Notebook: a three-helix minibinder against a bacterial flavodoxin

The target was a flavodoxin from Cellvibrionaceae; flavodoxins are small electron-transfer proteins that carry a flavin cofactor. The sequence used may be one domain of the protein.

Target sequence: MADITIFVGTVMGTAQGVGEALSRALNDAGHTARVEMSPRISDLTDRPQDYWLFCTSNTGAGDLPDNIQPFYEALTSQFPRIAGRHYRLVILGDSCYPTFAEAGHRLDTALADIGAVRDGDPLILDAMSGTDPQADALQWLSTWSDQL

The site combined helical residues (Thr76, Gln78, Glu102, Arg106, Thr109, Ala112, Asp113 and Ile114) with loop residues (Phe79, Pro80, Arg81, Ala83 and Gly115). It therefore offered a greasy patch around Phe79 and Ile114, a positive charge at Arg81 and a negative one at Asp113. All structures and outcomes here were computed, not measured: they are what a structure prediction model expects, and real binding may differ.

The binder was a 78-residue minibinder, and its first version was the first parent.

Starting binder sequence: GLSPAEKVIAFVRKQAEIIKKAKSVEEFEEMKKELTILVLKAIEGFSDEDYKRVMREYKELIEEAKKSSKVYANKPNQ

Here is the predicted structure of the unmutated complex.
């Protein structure tokens, strides 16, 4: 049993829907998962036992969504003491745009640069795939969540 | 004499000179990853002020090394 915070960055709600689906599945499996729509540095430092999932889309310009952009900026300027903390990452994008996953990769780099450890590769959910992003995320979860 | 924070910063400055000579983006990033681990271990017990001071200098030195590196010189920088 683990405590999980799912940090969501979203423009149109698709990433929120994915985060909520992951949260329900984790809770159904006996974990304690919550979706955080207003990420703050204190969410990282005040919950030292939490495992982290980041679930974010890009804007059309390749930036992070407004609800998570200030969190990203704080990571790169405040240097929170999160060395050794573990996370996984879901990036929602549309591969018809050349910048489709760049914002998520910048978030990933910012976390790694201050010592957080990514488990496995990021999951890339591509709108061009035509598949259901929530179903894809749940399948991905099933490949690793027994390791919690 | 140098303070513990100044000693770590001096070490990072030396390592940044080596890292900027990396032969590929992959080598640069692997060397940076290894340096990050060493720095974070060295400053684990520092005050918040010294921790943030070292991390700020580290970030600046790595960005400077990136700009000076042949493997990044002709690529867009974020």
């Amino acid at each position: 049993m683990a405590d999980i915070t799912i940090f969501v960055g979203t423009v149109m709600g698709t990433a929120q829907g994915v985060g909520e689906a992951l949260s329900r599945a984790l809770n159904d499996a006996g974990h304690t998962a919550r979706v955080e729509m207003s990420p703050r540095i204190s969410d990282l430092t005040d919950r030292p036992q939490d495992y982290w999932l980041f679930c974010t889309s890009n804007t059309g310009a390749g930036d992070l969504p407004d609800n998570i952009q200030p969190f990203y900026e704080a990571l790169t300027s405040q240097f929170p003491r999160i060395a050794g903390r573990h996370y996984r990452l879901v990036i929602l994008g549309d591969s018809c745009y050349p910048t489709f996953a760049e914002a998520g990769h910048r978030l990933d780099t910012a976390l790694a640069d201050i010592g957080a450890v990514r488990d496995g590769d990021p999951l890339i959910l591509d709108a061009m795939s035509g598949t259901d992003p929530q179903a894809d995320a749940l399948q991905w979860l099933s490949t690793w969540s027994d390791q919690l | 004499g140098l303070s513990p924070a100044e000693k770590v910063i001096a070490f990072v400055r030396k390592q940044a000179e080596i890292i900027k000579k990396a032969k590929s983006v992959e080598e640069f990033e692997e060397m940076k990853k290894e340096l990050t681990i060493l720095v974070l271990k060295a400053i684990e017990g520092f005050s918040d002020e010294d921790y943030k001071r070292v991390m700020r200098e580290y970030k600046e030195l790595i960005e400077e090394a990136k700009k000076s590196s042949k493997v990044y010189a002709n690529k867009p920088n974020q």

The second and third helices of the binder, and the loop between them, faced the target. On helix 2, Lys32 formed a salt bridge with target Asp113, Thr36 lay against the same residue, and Leu40 rested on target Ile114. Around the loop, the backbones of binder Glu44, Phe46 and Ser47 hydrogen-bonded to target Arg81. On helix 3, Asp48 made a salt bridge with Arg81, Tyr51 lay against it, and Met55 sat between target Phe79 and Ile114. Arg56 and Lys59 covered Phe79, and the Lys59 side chain also hydrogen-bonded to the backbone of target Thr76.

The first variant combined three edits, A10E, R56Q and E57A. Ala10 on helix 1 and Glu57 on helix 3 had no lasting contact with the target, while Arg56 lay against target Phe79. Benchmarked against the parent, this variant was predicted to rank higher for binding. Gln56 still lay against Phe79, and Glu10 and Ala57 remained clear of the target. The contacts did not explain the gain, and with three edits made together none could be given the credit. All three were carried forward in the new parent.

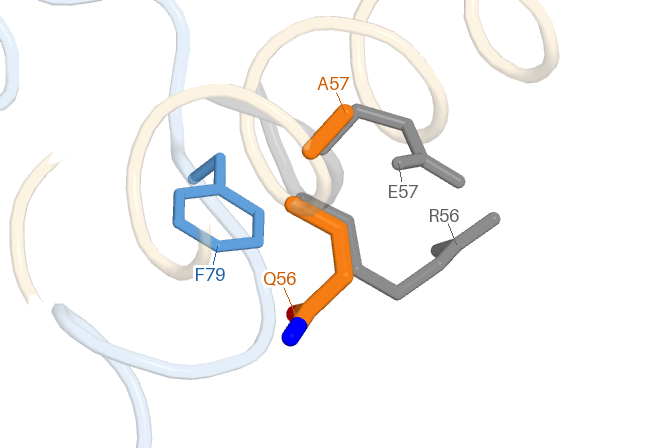
Close-up of R56Q and E57A near target Phe79, with the old side chains in gray, the new ones in orange and the target's residues in blue. Here and below, any dashes link polar atoms that lie close in one sampled model; the discussion ignores those that don't recur across predictions.

The next variant carried Y58K alone. Tyr58, on helix 3, had no settled contact with the target. With the edit applied, binding was predicted to go up. The new Lys58 side chain hydrogen-bonded to the backbone of target Asp113. The likely reason is that a long, positively charged side chain suits the neighborhood of an acidic residue and could add a polar contact where the tyrosine had none. Y58K joined the parent.

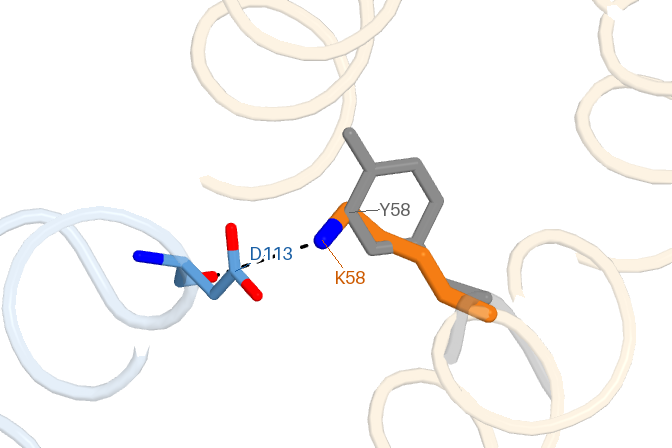
Close-up of Y58K with target Asp113.

D48E came next. Asp48, at the start of helix 3, held a salt bridge with target Arg81. With this edit, predicted recognition of the target continued essentially unaltered. Glu48 kept the salt bridge, though the backbone hydrogen bond from binder Ser47 to Arg81 disappeared. Both side chains are acids, differing by one carbon in length, so either could plausibly answer the arginine's positive charge. The parent stayed as it was.

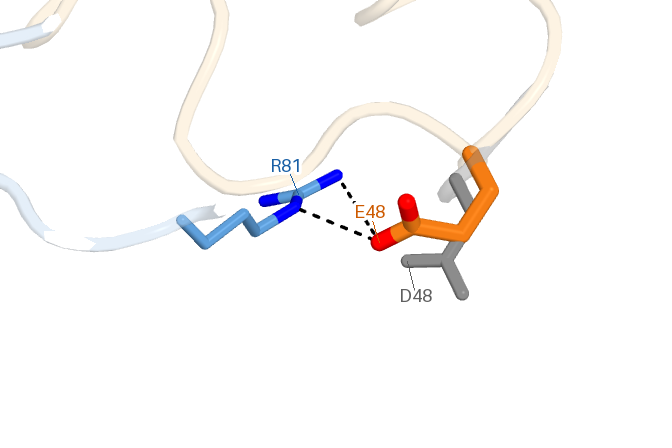
Close-up of D48E with target Arg81.

E44A removed an acidic side chain at the end of helix 2. Glu44 had touched target Arg81 through its backbone, with a hydrogen bond. As for the outcome, the binder was expected to end up binding about as well as before. Ala44 made the same backbone hydrogen bond, which probably explains the result: the edit removed a side chain but left the contacting part of the residue in place. The parent was kept.

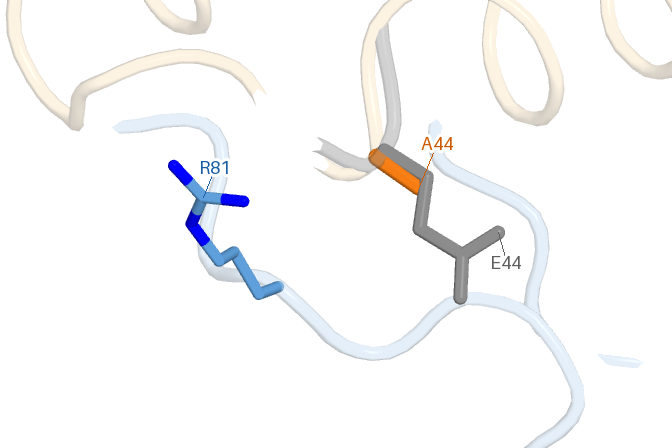
Close-up of E44A with target Arg81.

Y51E then replaced an aromatic residue on helix 3 with an acid. Tyr51 had lain against target Arg81. Bearing this substitution, the binder was predicted to bind the target far less strongly. Glu51 still touched Arg81 and even gained a salt bridge with it, but the backbone hydrogen bonds from binder Glu44 and Ser47 to the same arginine were lost. The added charge pairing apparently did not make up for losing the broad aromatic ring and those two bonds. The edit was dropped.

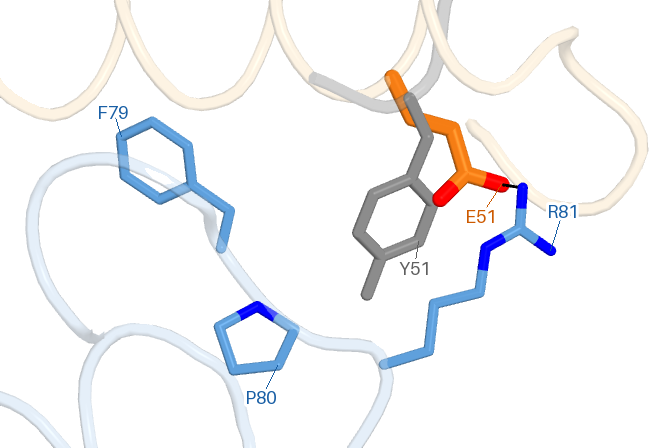
Close-up of Y51E with target Phe79, Pro80 and Arg81.

The following variant changed three helix 3 residues at once: Y51F, K52E and K59R. Tyr51 lay against target Arg81, Lys52 only grazed target Gln78 and Phe79, and Lys59 covered Phe79 while its side chain hydrogen-bonded to the backbone of Thr76. Benchmarked against the parent, the variant was predicted to rank far lower. Yet Phe51 still lay against Arg81, Glu52 made the same glancing contacts, and Arg59 kept the hydrogen bond and the cover on Phe79 while also touching Thr76. The listed contacts therefore did not account for the drop. The lost tyrosine hydroxyl and the reversed charge at position 52 are both possible causes, but the trial could not separate them. None of the edits was kept.

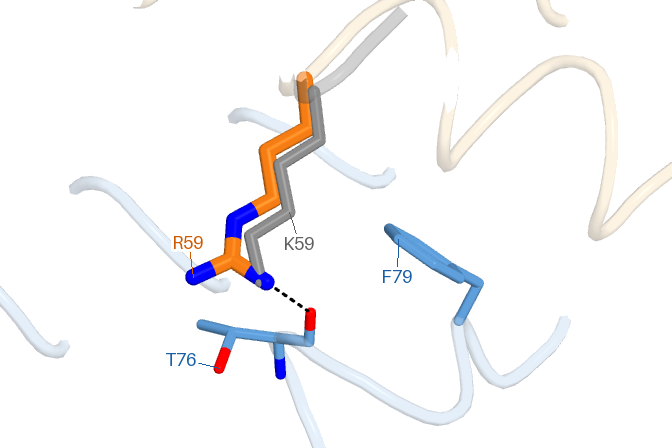
Close-up of K59R with target Thr76 and Phe79.

G45K, I62M and Q78S were tested together. Gly45 in the loop and Ile62 on helix 3 had no lasting contact with the target; the binder's own Gln78, at its C-terminal end, brushed target Glu102 and Arg106. With these edits applied, predicted binding stayed roughly flat. Lys45 and Met62 made no lasting contact either, and Ser78 lost the light touch its predecessor had. A shorter side chain would be expected to reach less far, and that fleeting contact seemed to matter little in this combination. The parent stood.

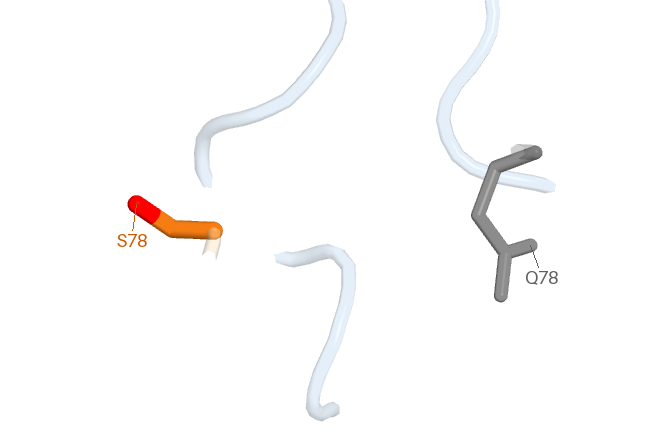
Close-up of Q78S, with the old binder laid onto the new pose; no target residue is close enough to be drawn.

Y51G returned to position 51 as a single edit, taking away the whole side chain that lay against target Arg81. With it, recognition of the target was predicted to deteriorate badly. Gly51 had no lasting contact with the target. The simplest inference is that the interface needed the tyrosine's bulk over Arg81, though glycine also makes a helix more flexible, which could have added to the loss. The parent kept its tyrosine.

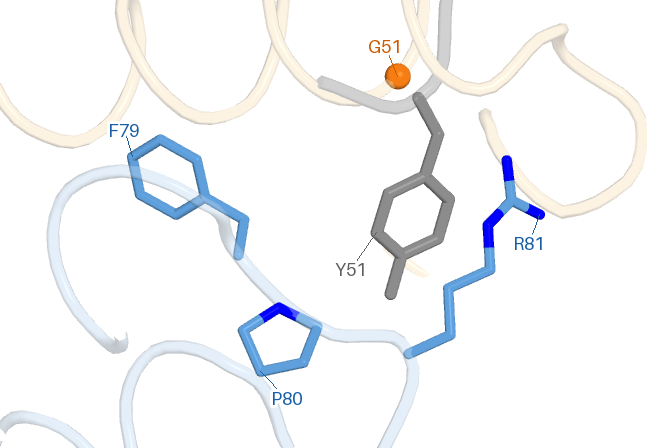
Close-up of Y51G with target Phe79, Pro80 and Arg81.

Next came E44A, S47P and N77P in one variant. Glu44 and Ser47 each gave a backbone hydrogen bond to target Arg81, and Asn77, near the C-terminus, made no lasting contact. As for the outcome, the binder was predicted to end up binding about as well as before. Ala44 retained its bond, Pro47 only skimmed Arg81, and Pro77 stayed away from the target. Proline's backbone has less capacity for hydrogen bonding than serine's, which fits the lost bond at 47; the other contacts to Arg81 may have been enough without it. No edit was carried forward.

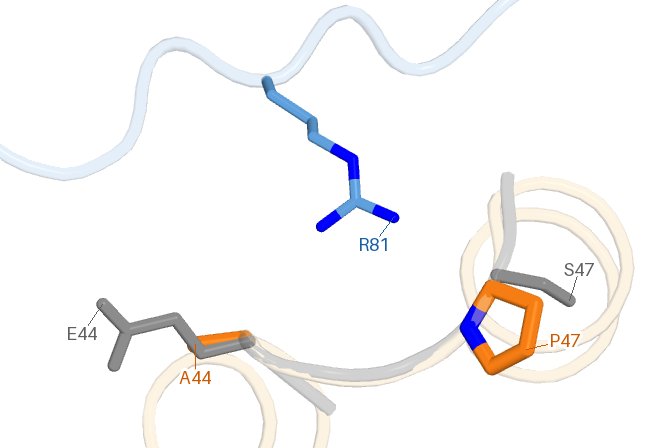
Close-up of E44A and S47P with target Arg81.

L40M exchanged one greasy side chain for another on helix 2, where Leu40 rested on target Ile114. Bearing this substitution, the binder was predicted to bind with nearly unchanged strength. Met40 kept the contact with Ile114 and added one with target Ala83. Methionine is also nonpolar and is slim and flexible, so it could plausibly fit the same greasy patch. The extra contact brought no clear predicted gain, and the parent kept Leu40.

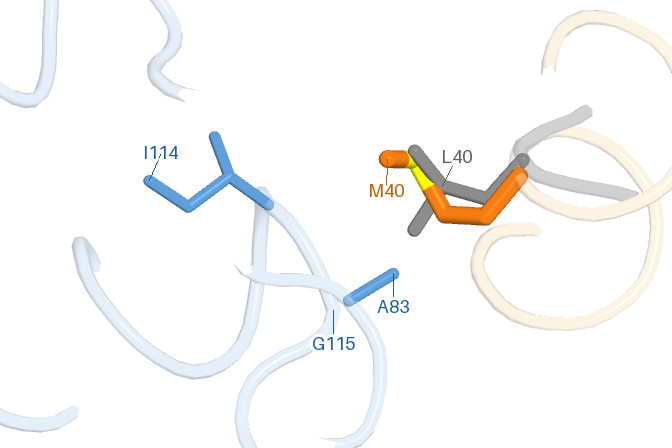
Close-up of L40M with target Ala83, Ile114 and Gly115.

K32R, E44D and Q56L were combined in the next variant. Lys32 held a salt bridge with target Asp113, Glu44 a backbone hydrogen bond to target Arg81, and Gln56 lay against target Phe79. Benchmarked against the parent, the variant was predicted to rank about equally. Arg32 preserved the salt bridge, Asp44 the backbone bond, and Leu56 the contact with Phe79. Each edit left its contact in place, and at position 32 the positive charge was retained, which probably explains the flat result. The parent was unchanged.

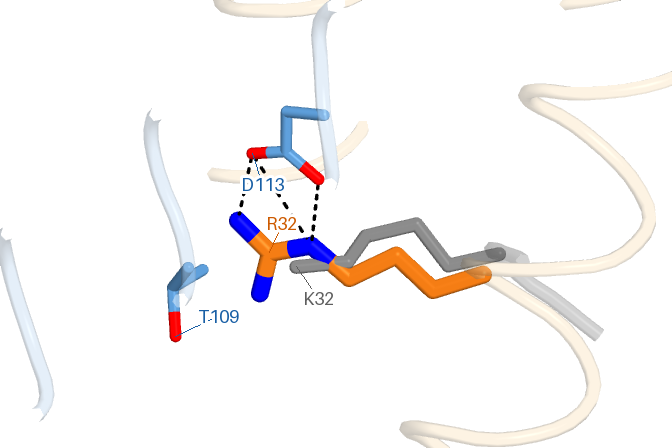
Close-up of K32R with target Thr109 and Asp113.

Another triple variant followed on helix 3: Y51A, K52F and K58L. Tyr51 lay against target Arg81, Lys52 grazed target Gln78 and Phe79, and the Lys58 side chain hydrogen-bonded to the backbone of target Asp113. With these edits applied, binding was predicted to go down sharply. Ala51 kept some contact with Arg81, and Phe52 lay more fully against Gln78 and Phe79, but Leu58 lost the bond to Asp113, as a nonpolar side chain would. Around Arg81, binder Ile43 gained a backbone hydrogen bond while Ser47 lost one. The smaller residue at 51 and the lost polar contact at 58 may both have contributed, but their shares could not be separated. All three edits were set aside.

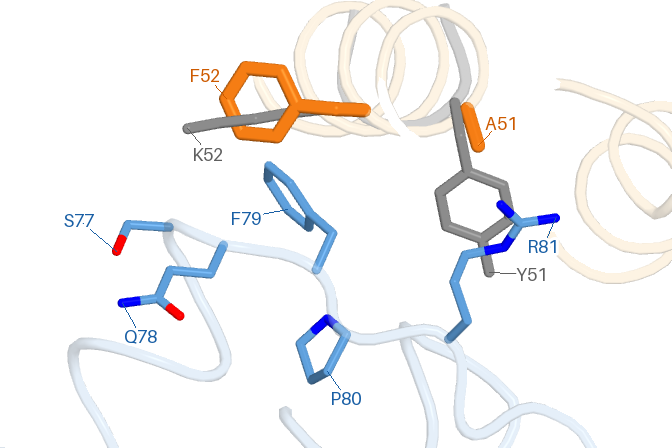
Close-up of K52F and Y51A with target Ser77, Gln78, Phe79, Pro80 and Arg81.

L40F put an aromatic ring where Leu40 had rested on target Ile114. With this edit, recognition of the target was predicted to deteriorate greatly. Phe40 touched more of the target, reaching Ala83, Ile114 and Gly115, and the binder's Tyr51 side chain gained a hydrogen bond to the backbone of Phe79. Against that, Thr36 no longer lay against Asp113, and the backbone bonds from Glu44 and Ser47 to Arg81 were gone. The ring was probably too large for this spot, costing contacts elsewhere. The parent held on to leucine.

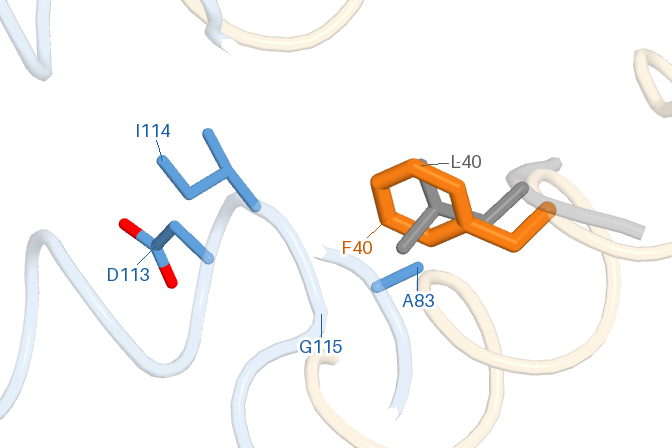
Close-up of L40F with target Ala83, Asp113, Ile114 and Gly115.

S47P was then tried by itself. Ser47, in the loop, had a backbone hydrogen bond to target Arg81. As for the outcome, the binder was expected to end up binding about as well as before. Pro47 lost that bond and only skimmed the arginine. The neighboring contacts to Arg81 seemingly made this one dispensable. Ser47 remained in the parent.

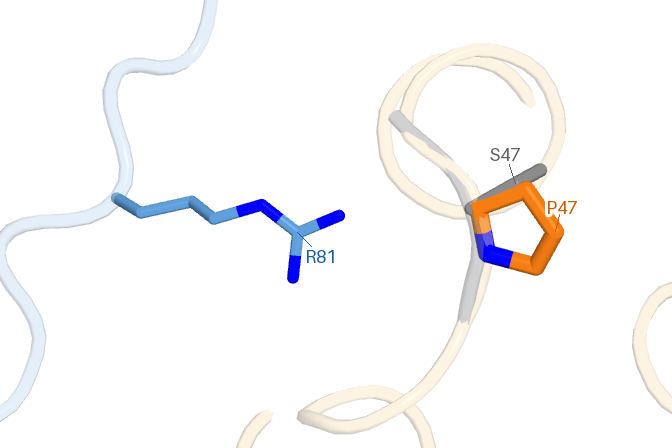
Close-up of S47P with target Arg81.

L38A, Q56R and N74G formed the next variant. Leu38 on helix 2 and Asn74 in the C-terminal loop had no lasting contact with the target, while Gln56 lay against target Phe79. Bearing these substitutions, the binder was predicted to bind with much the same strength. Arg56 still covered Phe79, and Ala38 and Gly74 stayed clear of the target. This put back the arginine of the starting binder at 56 without a clear predicted loss, so position 56 appeared tolerant, though the other two edits cloud that reading. The parent stayed put.

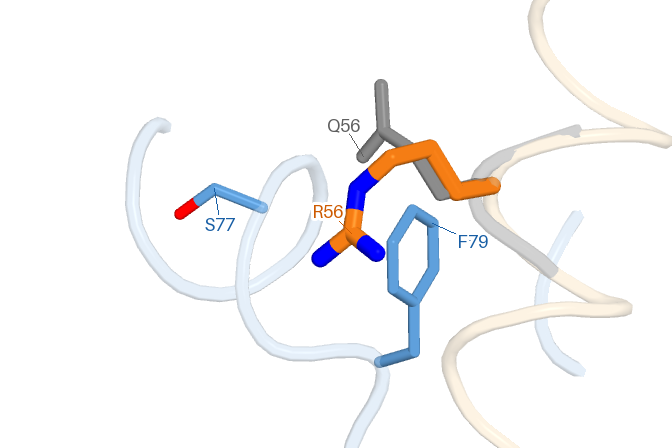
Close-up of Q56R with target Ser77 and Phe79.

I62M was tested alone on helix 3, at a position without lasting target contact. Benchmarked against the parent, it was predicted to rank about equally. Met62 also made no lasting contact. Swapping one nonpolar side chain for another away from the target would be expected to change little. Ile62 was retained.

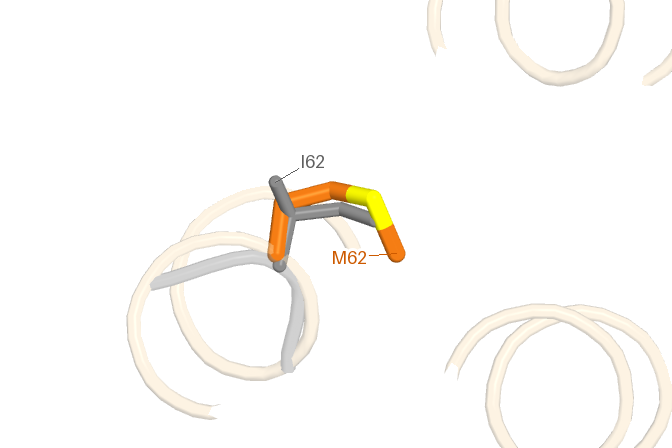
Close-up of I62M; no target residue is close enough to be drawn.

A73L placed a larger nonpolar side chain in the C-terminal loop, where Ala73 had no lasting contact with the target. With the edit applied, predicted binding stayed about flat. Leu73 found no lasting contact either, so the added bulk probably had nothing on the target to cover. The parent kept alanine.

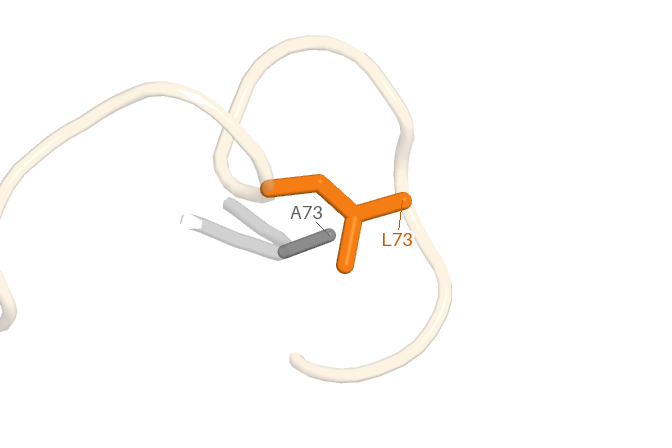
Close-up of A73L; no target residue is close enough to be drawn.

V12T changed a helix 1 residue, Val12, that had no lasting contact with the target. With this edit, predicted recognition continued nearly unaltered. Thr12 was likewise out of contact; the two side chains are similar in size, and the added polarity had no target partner. The parent was not changed.

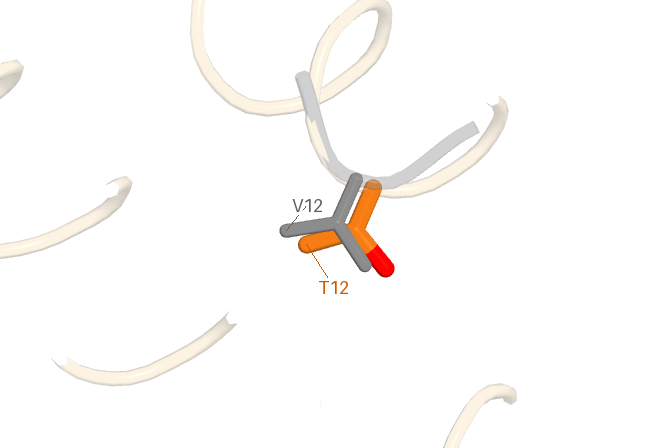
Close-up of V12T; no target residue is close enough to be drawn.

N74G was made on its own in the C-terminal loop, where Asn74 had no lasting contact. As for the outcome, the binder was predicted to end up binding about as well as before. Gly74 made no lasting contact either, which fits a position that takes little part in the interface. The parent kept Asn74.

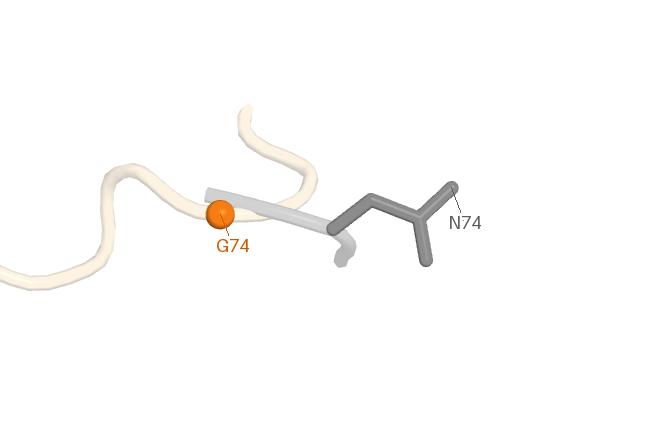
Close-up of N74G; no target residue is close enough to be drawn.

The best design overall was therefore the parent set by Y58K, carrying A10E, R56Q, E57A and Y58K. It was predicted to bind better than the starting binder, and its modelled interface was confident.

Final binder sequence: GLSPAEKVIEFVRKQAEIIKKAKSVEEFEEMKKELTILVLKAIEGFSDEDYKRVMQAKKELIEEAKKSSKVYANKPNQ

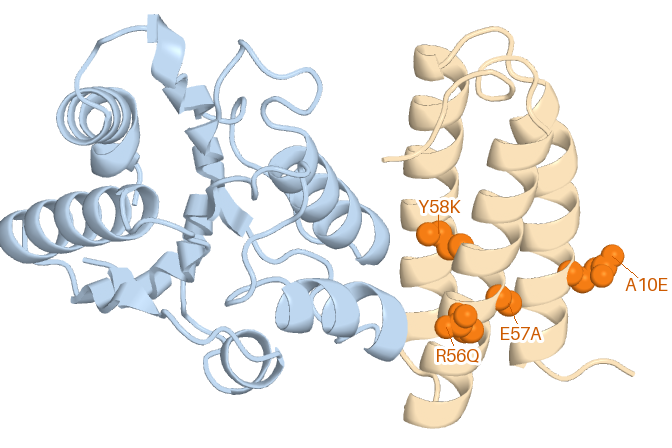
The whole final complex, with the target in pale blue, the binder in pale orange and the side chains that differ from the start shown as orange spheres.

What the predictions favored was a binder that surrounds target Arg81, covers Phe79 and Ile114, and meets Asp113 with positive charge. Position 51 mattered most among those tested. Tyrosine was favored there: glutamate and glycine were each far worse alone, and phenylalanine and alanine appeared only in far worse combinations, so their own effects remain uncertain. Position 48 wants an acid facing Arg81, and aspartate and glutamate did about equally well. Position 40 wants a nonpolar side chain of moderate size, leucine or methionine, and phenylalanine is best avoided.

Near Asp113, lysine at 58 was the one single edit with a predicted gain. Leucine there lost the polar contact, though only in a variant that also changed Tyr51. At 32, a positive charge kept the salt bridge, as lysine or, in a combination, arginine. Lys59 reached both Phe79 and Thr76; arginine kept those contacts but was tried only within a much worse combination, so lysine is the safer choice.

Other positions were more forgiving. At 44 the backbone made the contact, and alanine served as well as glutamate. Proline at 47 cost a hydrogen bond but no clear predicted binding. Glutamine, leucine and arginine all covered Phe79 from position 56. Thr36, Phe46 and Met55 touched the target but were never varied, so their contacts are reasons for caution, not proven needs. Edits far from the target, at 12, 62, 73 and 74, changed little when made alone. The predictions thus favor protecting Tyr51 and Leu40 first, then looking for polar or charged partners near Asp113, and not counting a new contact as a gain if it costs those already around Arg81.